# Reading a minibinder interface on a Devosia DUF2188 protein

The target was a DUF2188 domain-containing protein from Devosia, possibly just one domain of it. Its site combined strands with neighbouring loops, and the binder was a 91-residue minibinder that met it mainly through two helices.

Target sequence: MSSNHFLVAAAAISGWQFSHKGNITGPFDSKEQAIESAIAAAGQSDDPDAEVVVQDADMKMETVWRQGKLAQT

Starting binder: SLEAQLKFLERKLNNLERMMEELEEEEEEEEEEEEHPPHPPPPPSPPLDRDLLFNFFYNIFYDFIKLFMLGMGKEIERYMRRFIRLWRRFQ

Backbone model:
């Protein structure tokens, strides 16, 4: 698939992390720190389809950030 | 505690399986939408796709790595076998 997700989710042991294309970044001490870092990483990507998705501890998902521009040639 | 960690890990696996079933149903619906467009509005949650599910697999895979490195390999074995089954089905 061509969508480019940065998934923020809790670890089973402790802390939070985000994943993107088979890479894990973390652990972070809080959900908010993981989200902030995932947004920074997604924003540095040139992919117009980049989004940051958060799964909370109740397994509910929310998109919290989307790349704001379409791809530029 | 380990018990809490394993319960949360099991909840992740249950949710992963549910999401896989939803994606499989959505892929079948996409093939049928041209004939049967009684489509409800999209849910407010992010739409499921294979890239998003791939990230869920890696999130859980990392949990297994950490628990294995902590010496909990015996305790996680049945969960790892379930995870591998789901991964093979996803492929």
């Amino acid at each position: 698939m061509s969508s480019n997700h940065f998934l923020v989710a809790a670890a089973a042991i402790s802390g939070w992390q985000f994943s993107h294309k088979g890479n894990i970044t973390g652990p972070f001490d809080s959900k908010e720190q993981a989200i902030e870092s995932a947004i920074a990483a997604a924003g540095q990507s040139d992919d117009p389809d980049a989004e940051v998705v958060v799964q909370d501890a109740d397994m509910k998902m929310e998109t919290v950030w989307r790349q704001g521009k379409l791809a530029q040639t | 505690s380990l018990e809490a960690q394993l319960k949360f890990l099991e909840r992740k696996l249950n949710n992963l399986e549910r999401m896989m079933e939803e994606l499989e149903e959505e892929e079948e619906e996409e093939e049928e939408e041209e004939e049967h467009p009684p489509h409800p509005p999209p849910p407010p949650s992010p739409p499921l796709d294979r890239d998003l599910l791939f990230n869920f697999f890696y999130n859980i895979f990392y949990d297994f790595i950490k628990l294995f490195m902590l010496g909990m390999g015996k305790e996680i074995e049945r969960y790892m076998r379930r995870f591998i089954r789901l991964w093979r089905r996803f492929q």

All structures and outcomes here were computed, not measured. Each variant was compared with the parent, the best design up to that point. Changes always refer to the binder, and target residues are labelled as such.

## 1. Q5W/Y62H/L67F

Q5, in the first helix, lay against target A12 and I13. In the second helix, Y62 touched target I24 and L67 touched target I13. The modelled interaction was essentially unchanged.

W5 hydrogen-bonded to the backbone of target I13, H62 still met target I24, and F67 reached both target A12 and I13. These positions apparently had room for alternatives, but the parent stayed.

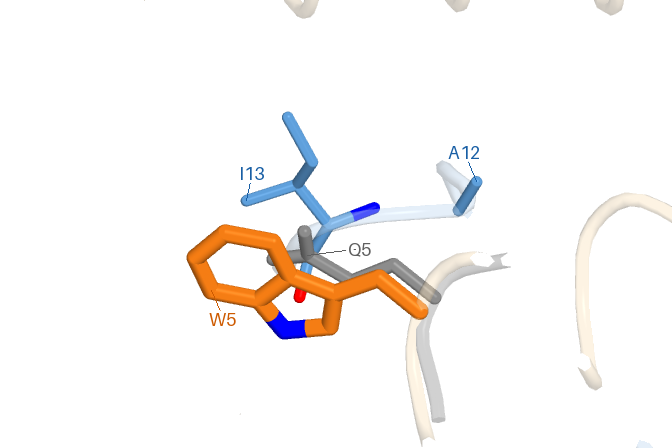
Q5W beside target A12 and I13, with the old side chain gray, the new one orange and target residues blue. Each close-up shows one of several predicted models, with close polar atoms joined by dashes; the text counts only contacts that most of the models share.

## 2. D49I/R50L/N55D

Loop residue D49 hydrogen-bonded to target S3, while R50 had no stable partner. N55, in the second helix, bonded to target S19 and the backbone of target H5, H20 and K21. The variant was predicted to bind far more weakly.

Neither I49 nor L50 held a contact, and D55 merely rested on target L7. Aspartate lacks asparagine's hydrogen-donating amide, which probably explained the vanished network.

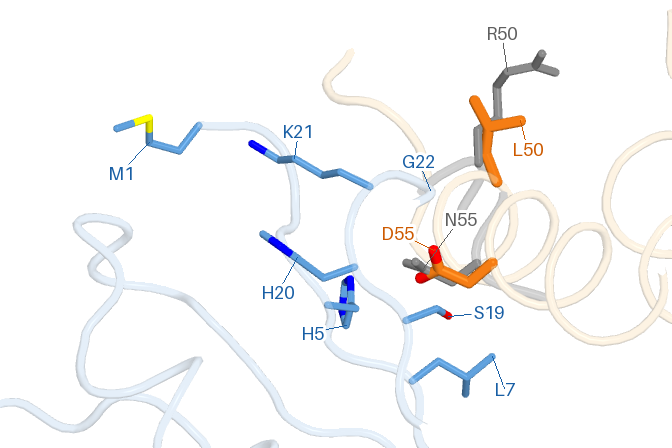
N55D and R50L with target H5, L7, S19, H20 and K21.

## 3. K12P/F54K/L67I

K12, in the first helix, hydrogen-bonded to the backbone of target A10. F54 grazed target K21 and G22, and L67 met target I13. These changes were predicted to destabilize the complex severely.

No reliable binding arrangement emerged. Proline removes lysine's amine and disrupts helices, making it a plausible but unisolated cause.

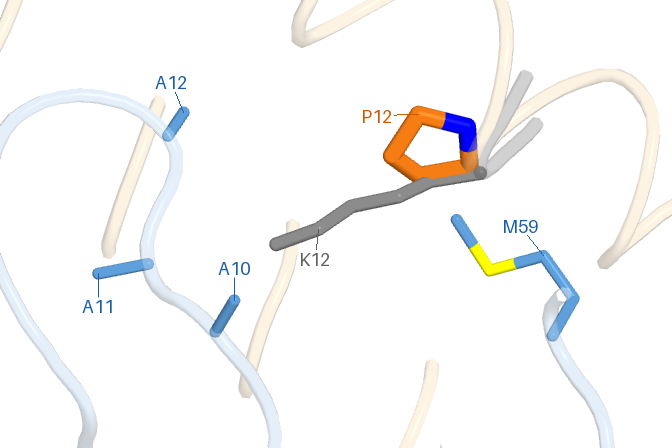
K12P near target A10, A11, A12 and M59.

## 4. F8W/S45R/D49P

F8, in the first helix, covered target A10, A11, A12 and M59. In the loop, S45 had no lasting contact and D49 bonded to target S3. The variant came out behind in the prediction.

W8 traded target A10 and A11 for A57, P49 leaned on target H5, and R45 found no partner. N55 lost a hydrogen bond to target S19, so the bulky indole may have shifted the fit.

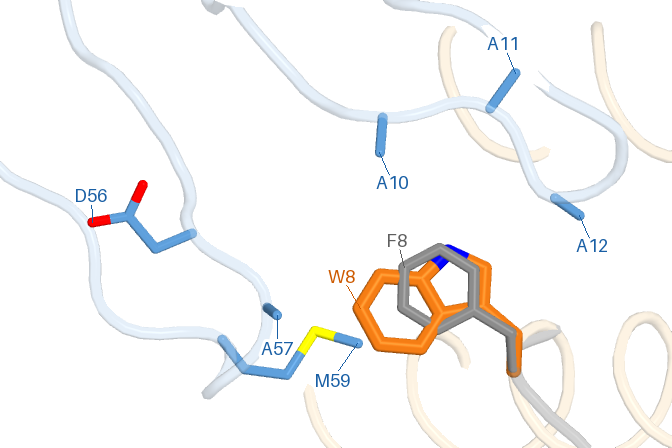
F8W among target A10, A11, A12, A57 and M59.

## 5. R50K/L52E/K66Y

Along the second helix, R50 had no regular partner, L52 nestled against target H5, V53 and M61, and K66 touched target I13. This was expected to be a much weaker binder.

The model could not place it with confidence. A carboxylate would likely be costly on the largely nonpolar patch under L52, though K66Y could also have contributed.

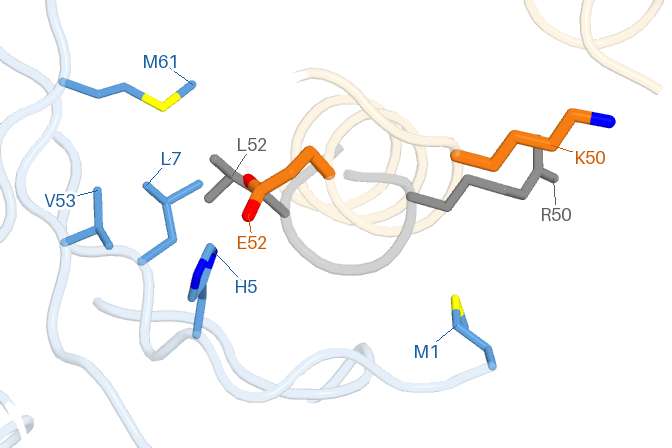
L52E and R50K with target H5, V53 and M61.

## 6. F8I/S45W/L48M

F8 spanned target A10 to A12 and M59. In the loop, S45 was unengaged and L48 brushed target M61. The modelled interaction got much weaker.

I8 kept only target A12, W45 and M48 scarcely reached target M61, and N55 loosened its hold on target S19. Isoleucine branches close to the backbone and may have fitted this helical position poorly.

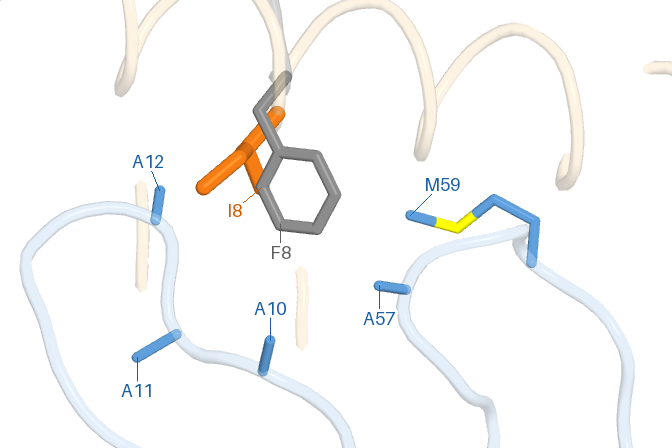
F8I facing target A10, A11, A12 and M59.

## 7. K12G/L52R/L70H

K12 bonded to the backbone of target A10, L52 sat on target H5, V53 and M61, and L70 touched target I13. The variant fell far behind in the prediction.

Its placement was uncertain. Glycine removed a hydrogen-bonding side chain while arginine put charge on a nonpolar patch, and either might have sufficed.

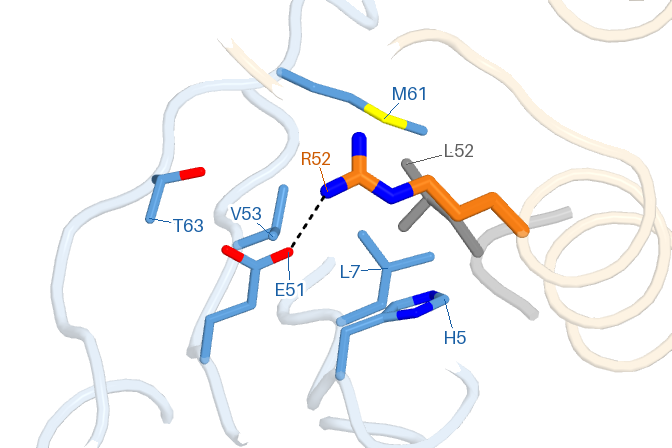
L52R near target H5, V53 and M61.

## 8. F54I/N59D/Y62N

In the second helix, F54 skimmed target K21 and G22, N59 bonded through its backbone to target Q17, and Y62 rested on target I24. The prediction came out about level, leaving the parent in place.

D59, N62 and K66 all hydrogen-bonded to target Q17, while I54 drifted out of contact. N55 lost bonds to target S19 and H20, perhaps cancelling the gains.

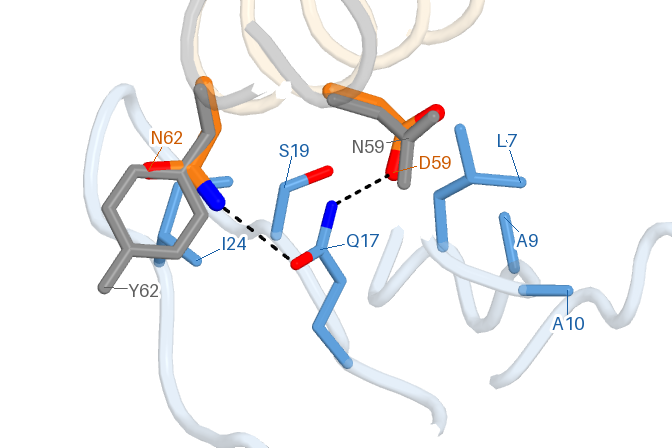
N59D and Y62N around target Q17, S19 and I24.

## 9. L9R/N15W/P46I

In the first helix, L9 just reached target A12 and N15 touched target M59. Loop residue P46 lay on target M61 and E62. The variant was predicted to bind much more weakly.

R9 stayed peripheral, I46 kept proline's partners, and W15 gained target M61 and a bond to the backbone of target M59. However, Q5 and F8 left target A12, and M19 left target M61, suggesting that the first helix had been displaced.

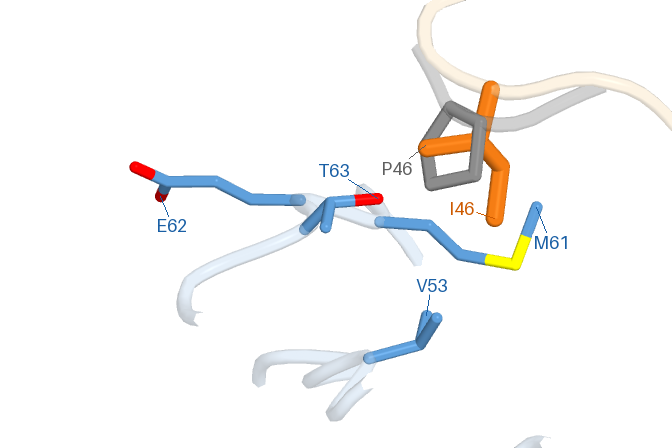
P46I beside target M61 and E62.

## 10. F8L/P44G/N59D

F8 lay across target A10 to A12 and M59, loop residue P44 had no consistent partner, and the backbone of N59 bonded to target Q17. The changes were predicted to stabilize the complex, and this variant became the parent.

L8 touched only target A10, G44 brushed target E62 and T63, and D59 bonded to target Q17 through its side chain. Leucine suits helices and glycine may have relaxed the loop, but the contacts did not single out a cause. N59D had also appeared in the neutral variant 8.

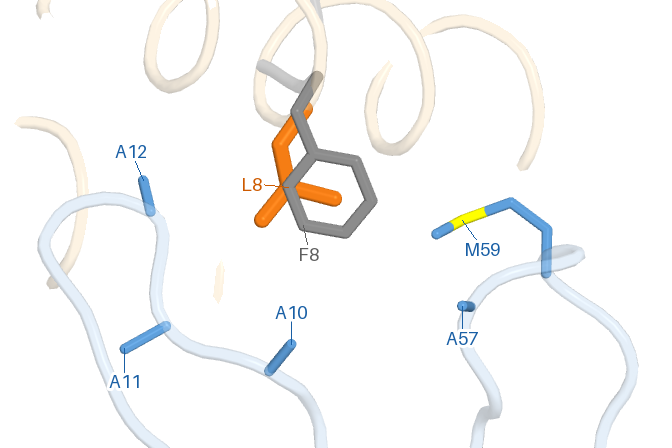
F8L beside target A10, A11, A12 and M59.

## 11. K12R/Y58F/K66R

In the new parent, K12 bonded to the backbone of target A10 and touched target M59. Y58 lay on target G22, and K66 on target I13. The variant was expected to be a far weaker binder.

No dependable complex was modelled, although all three changes were conservative. Arginine keeps lysine's charge but has a broader tip, so shape may have mattered.

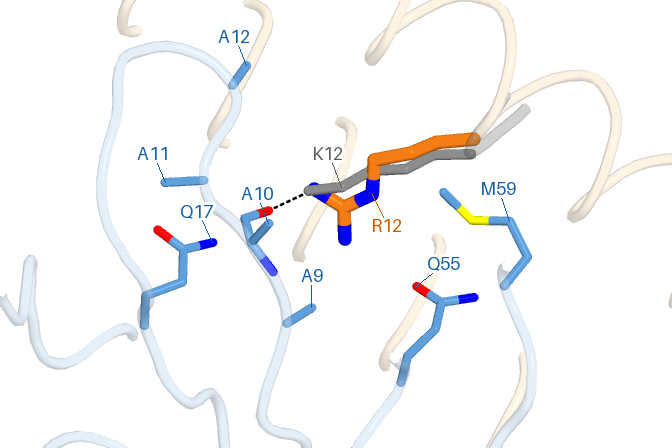
K12R near target A10 and M59.

## 12. F56R/D63Y/K66F

In the second helix, F56 covered target L7, Q55 and M61. D63 bonded to target Q17 and the backbone of target A12, and K66 met target I13. The modelled interaction weakened sharply.

The binder had no convincing position. Adding charge beside target L7 while losing aspartate's hydrogen-bonding carboxylate could have compounded the damage.

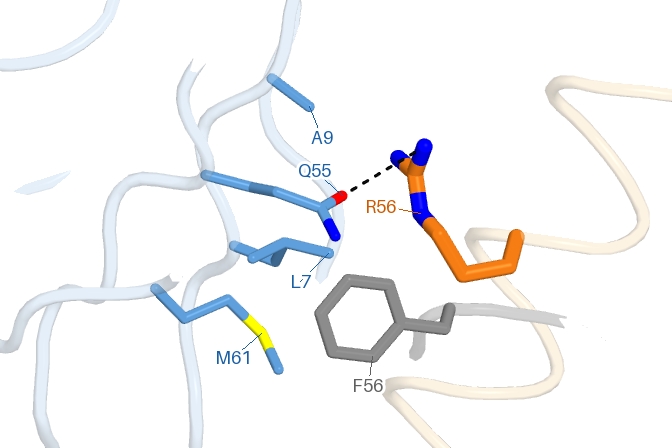
F56R with target L7, Q55 and M61.

## 13. D49A/F56R/Y62F

D49 now barely reached target H5, F56 contacted target L7, Q55 and M61, and Y62 met target I24. This variant came out behind in the prediction.

A49 made no lasting contact, F62 kept target I24, and R56 retained only target L7, where charge was probably unwelcome. Since a complex still formed in the model, F56R alone was unlikely to explain variant 12.

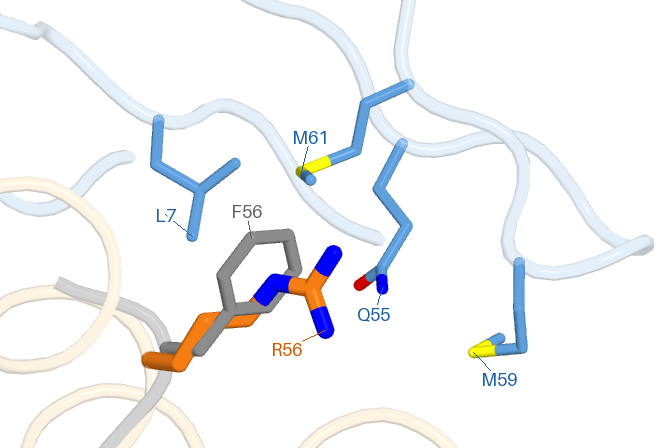
F56R facing target L7, Q55, M59 and M61.

## 14. D49L/L52T/D59W

D49 grazed target H5, L52 filled the patch at target H5, V53 and M61, and D59 bonded to target Q17. The changes were predicted to destabilize the complex greatly.

No trustworthy arrangement was found. Threonine offers less nonpolar surface than leucine, and tryptophan may have crowded the space by target Q17.

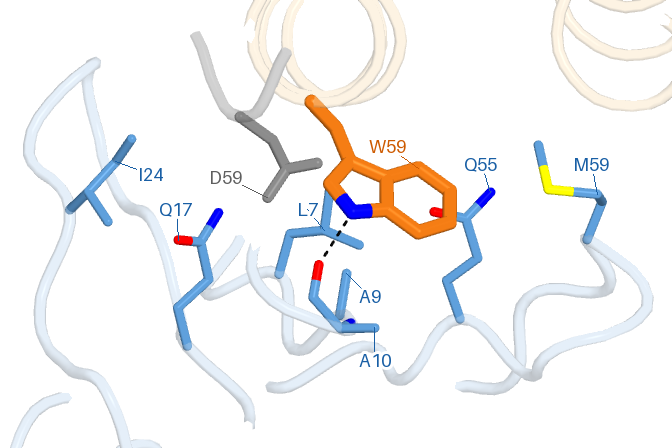
D59W near target L7, A9 and Q17.

## 15. L8W/D51T/Y58H

L8 touched target A10 and Y58 touched target G22. D51, early in the second helix, hydrogen-bonded to target S3, H5 and the backbone of N4. Predicted binding was much weaker.

W8 spread onto target A12, A57 and M59, and H58 stayed on target G22. T51 only leaned on target S3. The lost hydrogen bonds probably mattered, and tryptophan's wider reach again brought no evident benefit.

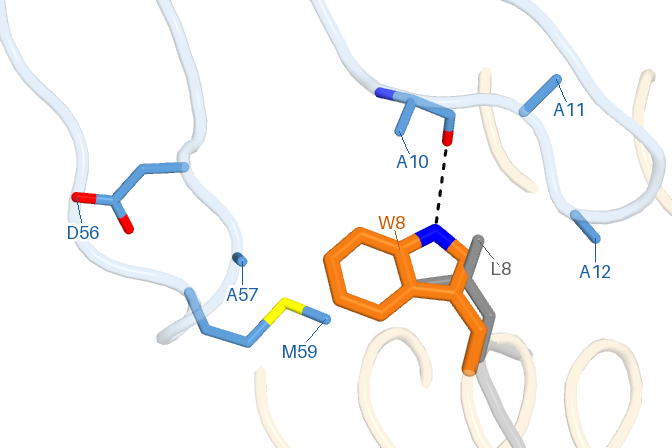
L8W among target A10, A12, A57 and M59.

## 16. K12E/L52V/L70Y

K12 engaged target A10 and M59, L52 contacted target H5, V53 and M61, and L70 lay on target I13. The variant finished far behind in the prediction.

Its docking remained unresolved. Glutamate cannot donate lysine's hydrogen bond, and valine may have been too short to replace leucine.

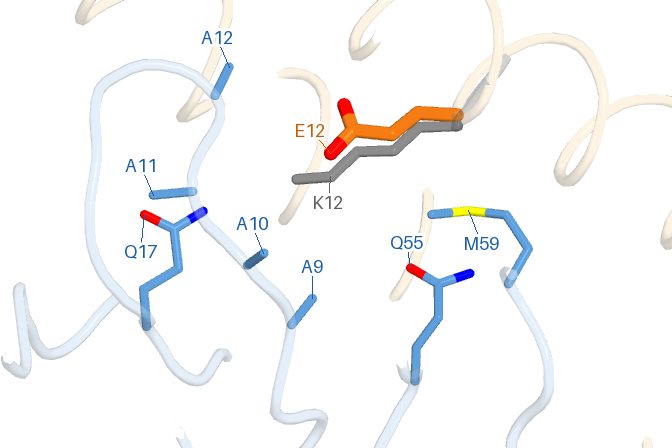
K12E, laid onto the parent's pose, near target A10 and M59.

## 17. F56L/D59Q/D63N

F56 rested on target L7, Q55 and M61. D59 and D63 both bonded to target Q17, and D63 also to the backbone of target A12. The variant was expected to be a weaker binder.

L56 kept target L7 and M61, and Q59 added hydrogen bonds to target L7 and S19. N63 lost the bond to target A12, possibly because an amide accepts hydrogen bonds less strongly than a carboxylate.

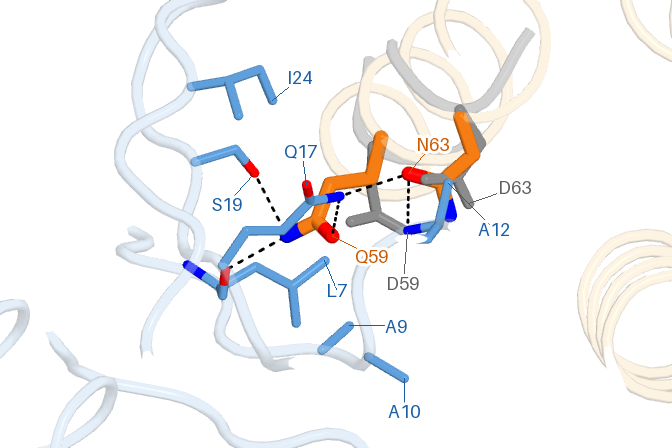
D59Q and D63N around target L7, A12, Q17 and S19.

## 18. M20L/F56M/Y58A

M20, in the first helix, had no persistent target contact. F56 touched target L7, Q55 and M61, and Y58 lay on target G22. The variant was predicted to bind more tightly and became the parent.

L20 remained unengaged, M56 kept only target L7, and A58 still met target G22. F54 settled onto target K21 and G22, and N15 bonded to target Q55. Slimmer side chains may have let the helices seat better, though no change was tested alone.

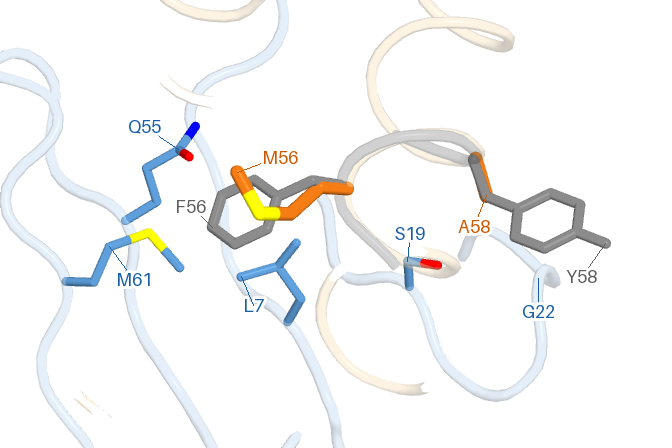
F56M and Y58A with target L7, G22, Q55 and M61.

## What this target wants from a binder

Variant 18 was the best overall, carrying F8L/M20L/P44G/F56M/Y58A/N59D. It was predicted to bind far more tightly than the starting design, with a confidently modelled interface.

Final binder: SLEAQLKLLERKLNNLERMLEELEEEEEEEEEEEEHPPHPPPPGSPPLDRDLLFNMFADIFYDFIKLFMLGMGKEIERYMRRFIRLWRRFQ

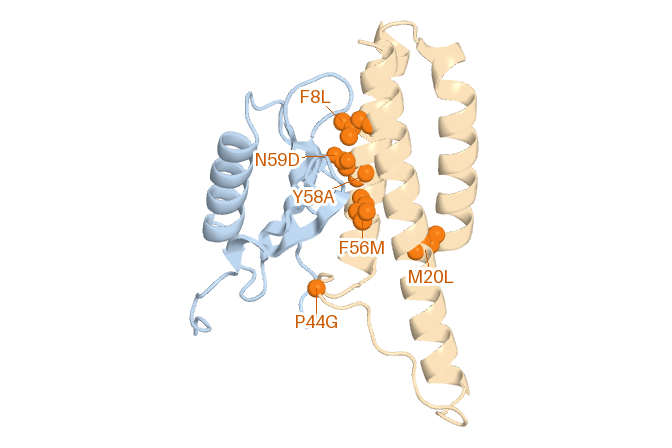
The final complex, with the target pale blue, the binder pale orange and side chains that differ from the start as orange spheres.

Because changes came in groups, preferences at single positions remain inferences. The predictions favored keeping a polar framework: K12 donating to the backbone of target A10, D51 beside target H5, the N55 amide along target S19 to G22, and aspartates at 59 and 63 facing target Q17, with D63 also holding the backbone of target A12.

For packing, they favored leucine at 52 against target H5 and M61, leucine at 8 by target A10, flexible methionine at 56 on target L7, and small alanine at 58 over target G22. K66, L67 and L70 covered target I13, while positions 5, 62 and 67 tolerated some alternatives.

The predictions argued against replacing K12, L52 or K66, since every variant that did so lost a reliable pose. They also disfavored tryptophan or isoleucine at 8, aspartate at 55 and arginine at 56. Extra contacts from a large side chain were no guarantee of tighter predicted binding.